Antibody mutations against a Phaeodactylibacter transposase family protein

The target was a transposase family protein from Phaeodactylibacter, possibly a single domain of it.

Target sequence: MDYRTITSKRQFKDATSYNKADFLKLLKDYEDTYFDKYGKSYEKYIEENVLEIPKLKTLGDALFFVLFKLKNDMIWGSFGLVFNMSESAAHRNFELFLSLLEETLDKKK

Starting Fv, with heavy chain (HC) and light chain (LC) each numbered sequentially: VH: EVKLVESGGGLVQPGGSRKLSCAASGFTLSNFEMAWVRQAPGKGPEWVAFISLDGSEIYYADTVTGRFTISRENAKNTLYLEMSSLRSEDTAMYYCARLVGVDGFTPLIEYWGQGTSVTVSS VL: DVVMTQTPLSLPVSLGDQASISCRSSQSLLDDDGDIYLHWYLQKPGQSPKLLIYKVSNRVSGVPDRFSGSGSGTDFTLKISRVEAEDLGVYFCSQTLHYPQTFGGGTKLEIK

The two are predicted to dock like this:
């Protein structure tokens, strides 16, 4: 699922609990937290350090993915299906990108 | 050209300590996750320790946890392995390793160092 | 831990021959995404090992197409269609599906 293609304000809020404007503000903080931690953007990290392009190609994709799981509490198999990945991949991606979200929200305190 | 040169090995008595160094050249160390890998005589390689780009995430093999410490000094382009309470089963060639991700989660060893030998013997 | 067993330990060849190296794992390396986490390394004489192939059959950039990997489950094969002098060295298989990551003991490809 690609968050950029969701044009309905209601659908976006139902999927994430955020309106798109607030999501984009959070995304900026998320990207800054990543850069502060790793010294490069997520996209640069993929380009330099990863052999295969991951399913979550940007931090926007990763943030939407995490918020979607938190809002909708679906079982891992169904969640992976929505995002075109295996149950194992969904669990690993969620753990990684939830940790980054927790750090981002802690920094804003 | 990517190069990894380990040093600090040698003969050590059981219970002793050693600090290995790995000098990196041809790349900026801070851009890569790094690891230590060892190979005992007549055996396959064994993963020892992992360290993230900034050093905030560190993992050890169960066989060395509590005895070995991985660290990095990115300003000096150098990786370290401090070893304590050494045992005969720690005898091996030790390699530092530059990692690449397969899919963003699974680290693979992309380049290995030249190796430095550690022998634990009385 | 997953045991990785390579055969043969030594494989003498003439230049131009096809070579075939086997790797067997004590557990399946197939993930639920359909991917198989088996990788191959080459250590040329006097050099450090380098990653050659990841996930059974994917050649790393710069690796010639005479190298091919295959297999499923627990049985894997690396083939070299026409051995060249630069292909000589020790080949290692490795798995990254099961913690901890483990390696085979190596197969030495050498001139008859």
């Amino acid at each position: 699922m690609d968050y950029r293609t969701i044009t309905s304000k209601r659908q976006f809020k139902d999927a994430t609990s955020y309106n798109k404007a607030d999501f984009l503000k959070l995304l900026k903080d998320y990207e800054d937290t990543y850069f502060d931690k790793y010294g490069k953007s997520y996209e640069k990290y993929i380009e330099e350090n990863v052999l295969e392009i991951p399913k979550l190609k940007t931090l926007g994709d990763a943030l939407f993915f995490v918020l979607f799981k938190l809002k909708n509490d679906m079982i891992w198999g169904s969640f992976g299906l929505v995002f075109n990945m295996s149950e194992s991949a969904a669990h690993r991606n969620f753990e990684l990108f939830l940790s980054l979200l927790e750090e981002t929200l802690d920094k804003k305190k | 050209e990517v190069k990894l040169v380990e040093s600090g090995g040698g003969l050590v008595q059981p219970g002793g300590s050693r600090k290995l160094s790995c000098a990196a050249s041809g790349f900026t160390l801070s851009n890569f996750e790094m690891a230590w890998v060892r190979q005992a005589p007549g055996k396959g390689p064994e993963w020892v320790a992992f360290i993230s780009l900034d050093g905030s995430e560190i993992y050890y093999a169960d066989t060395v946890t509590g005895r070995f410490t991985i660290s990095r000094e990115n300003a000096k382009n150098t990786l370290y392995l401090e070893m304590s309470s050494l045992r005969s089963e720690d005898t091996a060639m030790y390699y530092c390793a530059r990692l690449v991700g397969v899919d963003g989660f699974t680290p693979l060893i992309e380049y290995w160092g030249q190796g430095t030998s550690v022998t634990v013997s009385s | 831990d997953v045991v990785m067993t390579q055969t043969p330990l030594s494989l003498p060849v003439s230049l131009g021959d096809q070579a075939s190296i086997s790797c067997r794992s004590s557990q399946s390396l197939l993930d639920d995404d359909g991917d198989i986490y088996l990788h191959w390394y080459l250590q040329k004489p006097g050099q450090s090992p380098k990653l050659l192939i990841y996930k059974v059959s994917n050649r790393v950039s710069g690796v010639p197409d005479r190298f091919s990997g295959s297999g499923s489950g627990t049985d894997f094969t690396l083939k070299i269609s026409r051995v060249e002098a630069e292909d000589l060295g020790v080949y290692f298989c490795s798995q990254t599906l099961h913690y901890p990551q483990t390696f085979g003991g190596g197969t030495k490809l050498e001139i008859k």

Nothing here was measured in a laboratory: the structures and the effects on binding are all computational predictions.

1. The first candidate, HC E33R, was predicted to bind more weakly than the starting design. In CDR-H1, E33 had rested against Y45, on a target helix, and formed a hydrogen bond with it. The arginine variant could not be placed on the target with confidence, so its contacts were unknown. Arginine is longer than glutamate and opposite in charge, and either difference may have disturbed the fit. The starting design remained the incumbent, the best design so far.

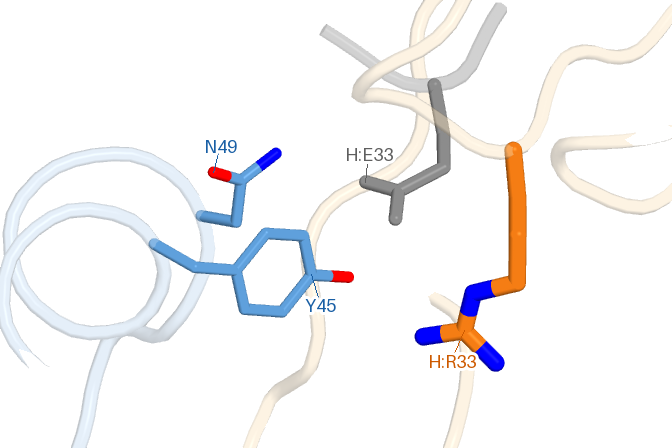
HC E33R beside target Y45 and N49, with the old side chain in gray, the new one in orange and target residues in blue. The close-ups each come from a single predicted structure, whose polar contacts are dashed; a bond that most other predictions lack is treated as absent in the text.

2. With HC L53Y, predicted binding was weaker. The CDR-H2 leucine had lain against target Y38 and Y45, a natural pairing of an aliphatic side chain with aromatic rings. No reliable arrangement of the complex emerged with tyrosine. A broad, rigid ring plausibly needed more room than this spot offered, and leucine was kept.

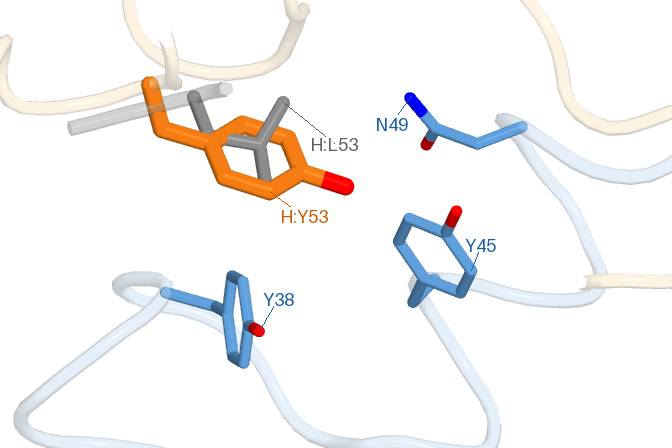
HC L53Y with target Y38, Y45 and N49.

3. HC G104F was predicted to bind more tightly. The glycine, in CDR-H3, had only grazed target V50, whereas phenylalanine reached Y42, Y45 and L96. Covering this largely nonpolar surface, which glycine had no side chain to occupy, probably accounted for the gain. There were apparent costs elsewhere: HC N31 lost its backbone hydrogen bond to target K40, HC L53 lost touch with Y38 and Y45, and HC D103 came near the similarly charged target E52. The candidate became the incumbent.

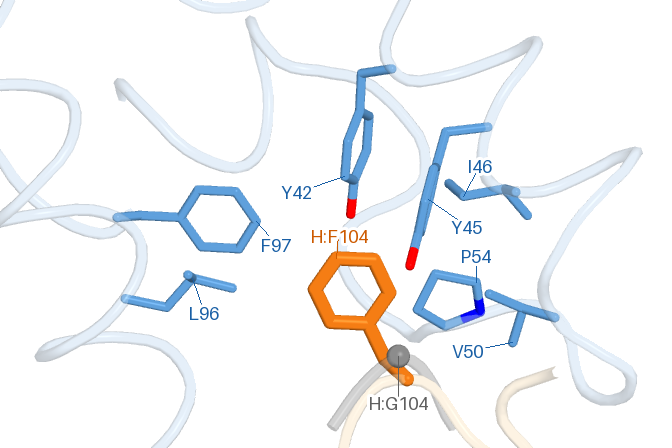
HC G104F among target Y42, Y45, I46, V50, P54, L96 and F97.

4. HC S30G left predicted binding essentially unchanged. Neither serine nor glycine at this CDR-H1 position made lasting contact with the target. Removing the side chain thus sacrificed no evident interaction and supplied none, and the mutation was not carried forward.

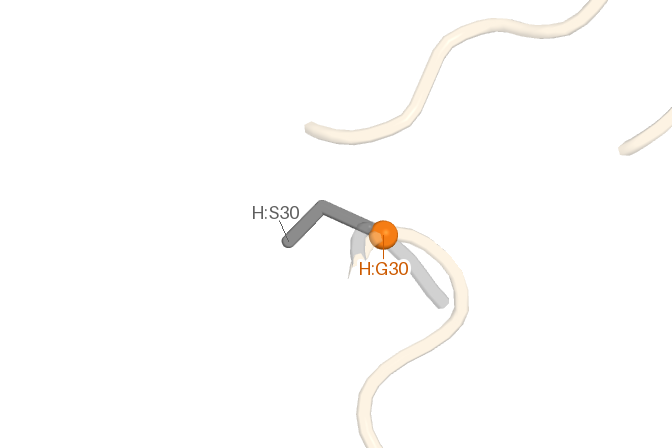
HC S30G, with no target residue near enough to be drawn.

5. For HC V102Y, predicted binding was much weaker. V102 in CDR-H3 had made a main-chain hydrogen bond to the backbone of E52, in a target loop. With tyrosine, the position of the antibody on the target became uncertain. Any residue with the same backbone could in principle make that bond, but the side chain influences whether the backbone can get into place. The large ring may have prevented a close approach, and the incumbent kept its valine.

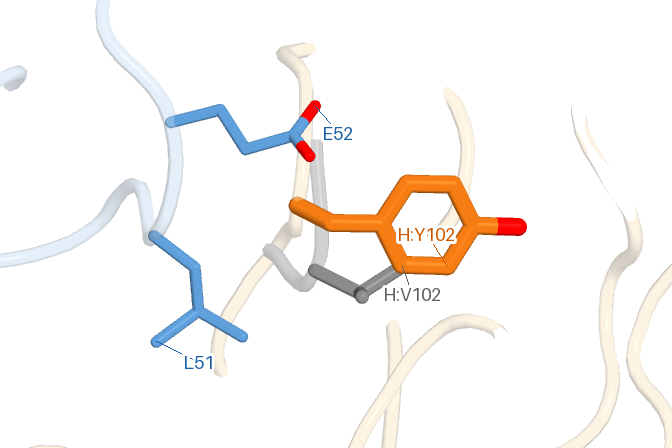
HC V102Y next to target L51 and E52.

6. The candidate carrying HC F32Y was predicted to bind about as well as the incumbent. In CDR-H1, both rings only brushed target E48 and N49. The added hydroxyl found no steady partner on the target, consistent with a position at the margin of the interface. Phenylalanine stayed.

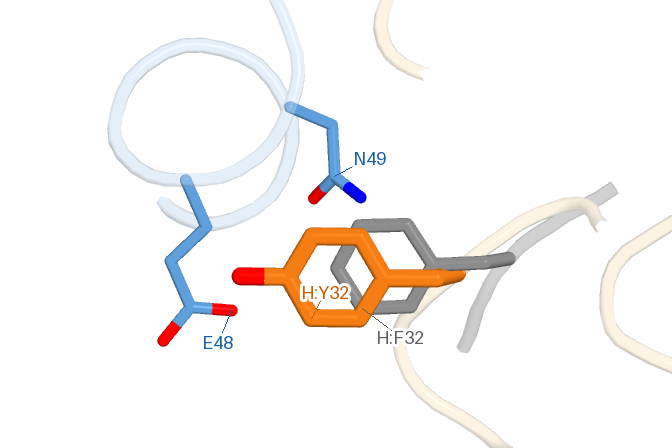
HC F32Y near target E48 and N49.

7. HC F105Q was predicted to bind far more weakly. The CDR-H3 phenylalanine had sat against R92, N93 and L96 on a target helix, and the glutamine variant gave no trustworthy model of the complex. An aromatic ring can cover both a leucine and the hydrocarbon stem of an arginine, which a flexible polar amide does poorly. The result suggested that F105 was an anchor, and it was retained.

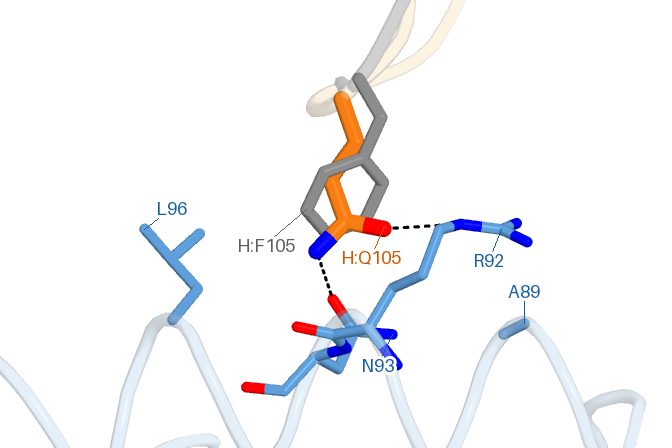
HC F105Q with target A89, R92, N93 and L96.

8. Predicted binding held roughly level with LC D33V. The CDR-L1 aspartate had touched and hydrogen-bonded to target S86 and formed a salt bridge with target R92. Valine gave up the polar interactions and leaned against M85 and S86, while LC D32 gained contact with S86. The new packing may have offset the loss, or the polar contacts may have been worth little, as is common where water competes for them. The incumbent was unchanged.

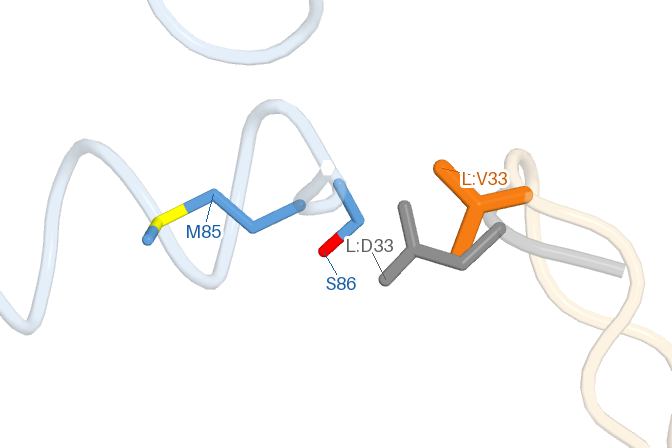
LC D33V near target M85 and S86, with the old binder superimposed on the new pose.

9. HC V102T was predicted to bind more weakly. The main-chain hydrogen bond to target E52 survived, and the like-charge approach of HC D103 to E52 disappeared, so the contacts did not explain the decline. Threonine has nearly the shape of valine, with a hydroxyl replacing a methyl group. Together with the tyrosine result, this hinted that position 102 preferred a side chain both compact and nonpolar. Valine was kept again.

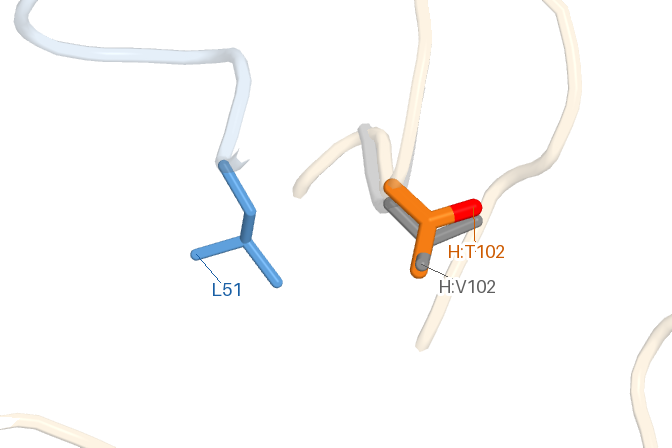
HC V102T beside target L51.

10. With HC G101R, predicted binding was stronger. This CDR-H3 position kept its backbone hydrogen bonds to the main chain of target N49 and L51, and the arginine added contact with V50. Elsewhere, HC N31 regained its bond to target K40, HC E33 hydrogen-bonded to Y45, and HC L53 returned to Y45. HC D103 no longer lay close to target E52, although HC V100 lost contact with N49. Replacing a flexible glycine may have steadied the loop as well as adding surface. This candidate, carrying G101R/G104F, became the incumbent.

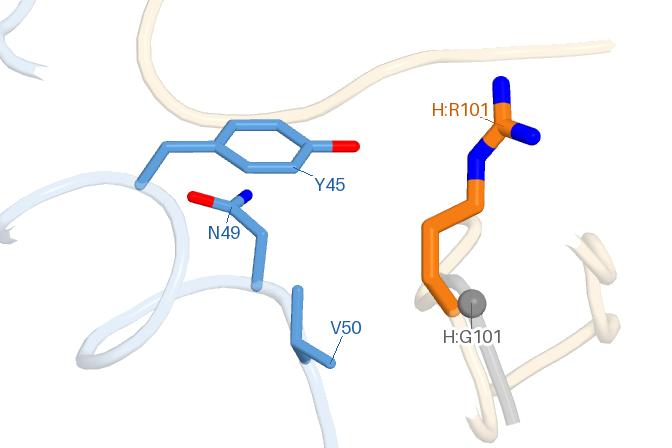
HC G101R with target Y45, N49 and V50.

11. HC R101L made predicted binding weaker. Leucine preserved the backbone pairing with target N49 and L51 and lay against both Y45 and V50. HC F104 also reached target F97, but HC N31 lost its bond to K40. The extra nonpolar contact evidently was not enough, and arginine's length or charged tip may have suited the site better, though the contacts did not settle the cause. Arginine remained.

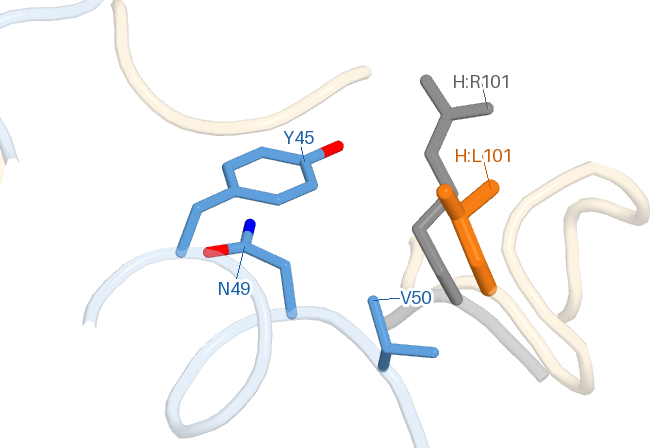
HC R101L with target Y45, N49 and V50.

12. HC F104L was predicted to bind more tightly. Phenylalanine had contacted target Y42, Y45, V50 and L96; leucine kept Y42 and L96 and exchanged the others for P54 and F97. Meanwhile HC L53 recovered contact with Y38, and HC R101 traded its contact with V50 for a hydrogen bond to Y45. Across glycine, phenylalanine and leucine, the likely lesson was that this hydrophobic site rewarded filling, but a smaller, branched side chain let its neighbors fit better. The candidate took over as incumbent.

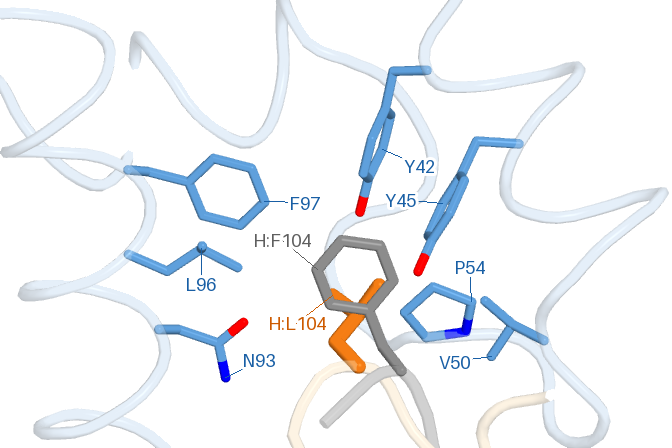
HC F104L among target Y42, Y45, V50, P54, N93, L96 and F97.

13. LC K55R made no appreciable difference to predicted binding. In CDR-L2, lysine and arginine each lay against target E52 and formed a salt bridge with it. Either positive group apparently served this acidic partner, and lysine was left in place.

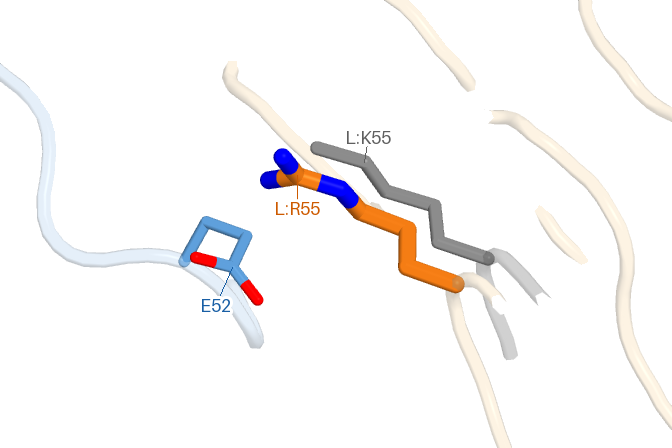
LC K55R facing target E52.

14. For HC L53M, predicted binding was about the same. Methionine met target Y38 and Y45 just as leucine had. Set beside the earlier tyrosine mutation, this suggested that the position accepted medium-sized nonpolar side chains more readily than a bulky ring. The incumbent kept leucine.

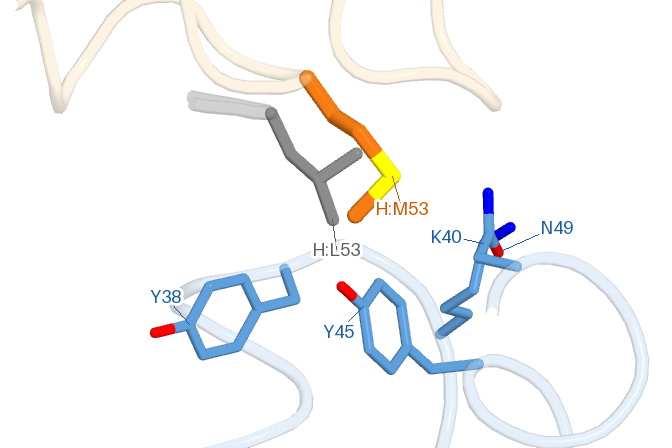
HC L53M with target Y38, K40, Y45 and N49.

15. HC D103N was predicted to bind comparably to the incumbent. The CDR-H3 aspartate had only skimmed target V50, and asparagine made similarly faint contact with V50 and E52. Removing a negative charge near a glutamate might seem helpful, but the close approach to E52 had already gone with G101R, probably leaving little repulsion to relieve. The mutation was not adopted.

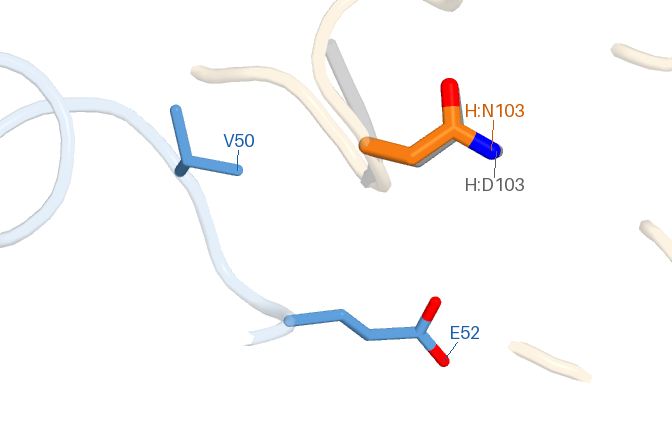
HC D103N near target V50 and E52.

The best design overall was that of candidate 12, which differed from the start by HC G101R/G104L. It was predicted to bind much more tightly than the starting design, and its interface was modelled with confidence.

Final sequence: VH: EVKLVESGGGLVQPGGSRKLSCAASGFTLSNFEMAWVRQAPGKGPEWVAFISLDGSEIYYADTVTGRFTISRENAKNTLYLEMSSLRSEDTAMYYCARLVRVDLFTPLIEYWGQGTSVTVSS VL: DVVMTQTPLSLPVSLGDQASISCRSSQSLLDDDGDIYLHWYLQKPGQSPKLLIYKVSNRVSGVPDRFSGSGSGTDFTLKISRVEAEDLGVYFCSQTLHYPQTFGGGTKLEIK

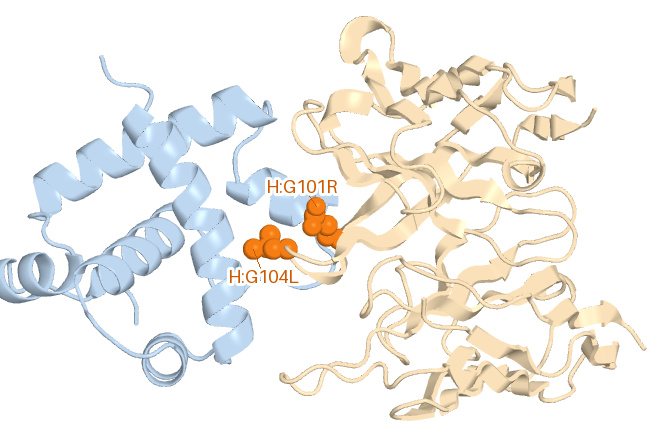
The whole final complex, with the target in pale blue, the binder in pale orange and the side chains that differ from the start as orange spheres.

The predictions favored an interface carried mainly by CDR-H3. HC 104 did best with leucine against target Y42, P54, L96 and F97, and HC 105 with phenylalanine against R92, N93 and L96. The backbone of HC 101 and 102 paired with target N49, L51 and E52; the preferred side chains were arginine at 101, able to reach Y45, and compact, nonpolar valine at 102. Around this core, leucine or methionine suited HC 53 against target Y38 and Y45, and lysine or arginine suited LC 55 opposite E52. HC 30, 32 and 103 and LC 33 tolerated the substitutions tried without gaining from them. The choices the predictions argued against, all on HC, were arginine at 33, tyrosine at 53, glycine or leucine at 101, threonine at 102, glycine at 104 and, most strongly, tyrosine at 102 and glutamine at 105.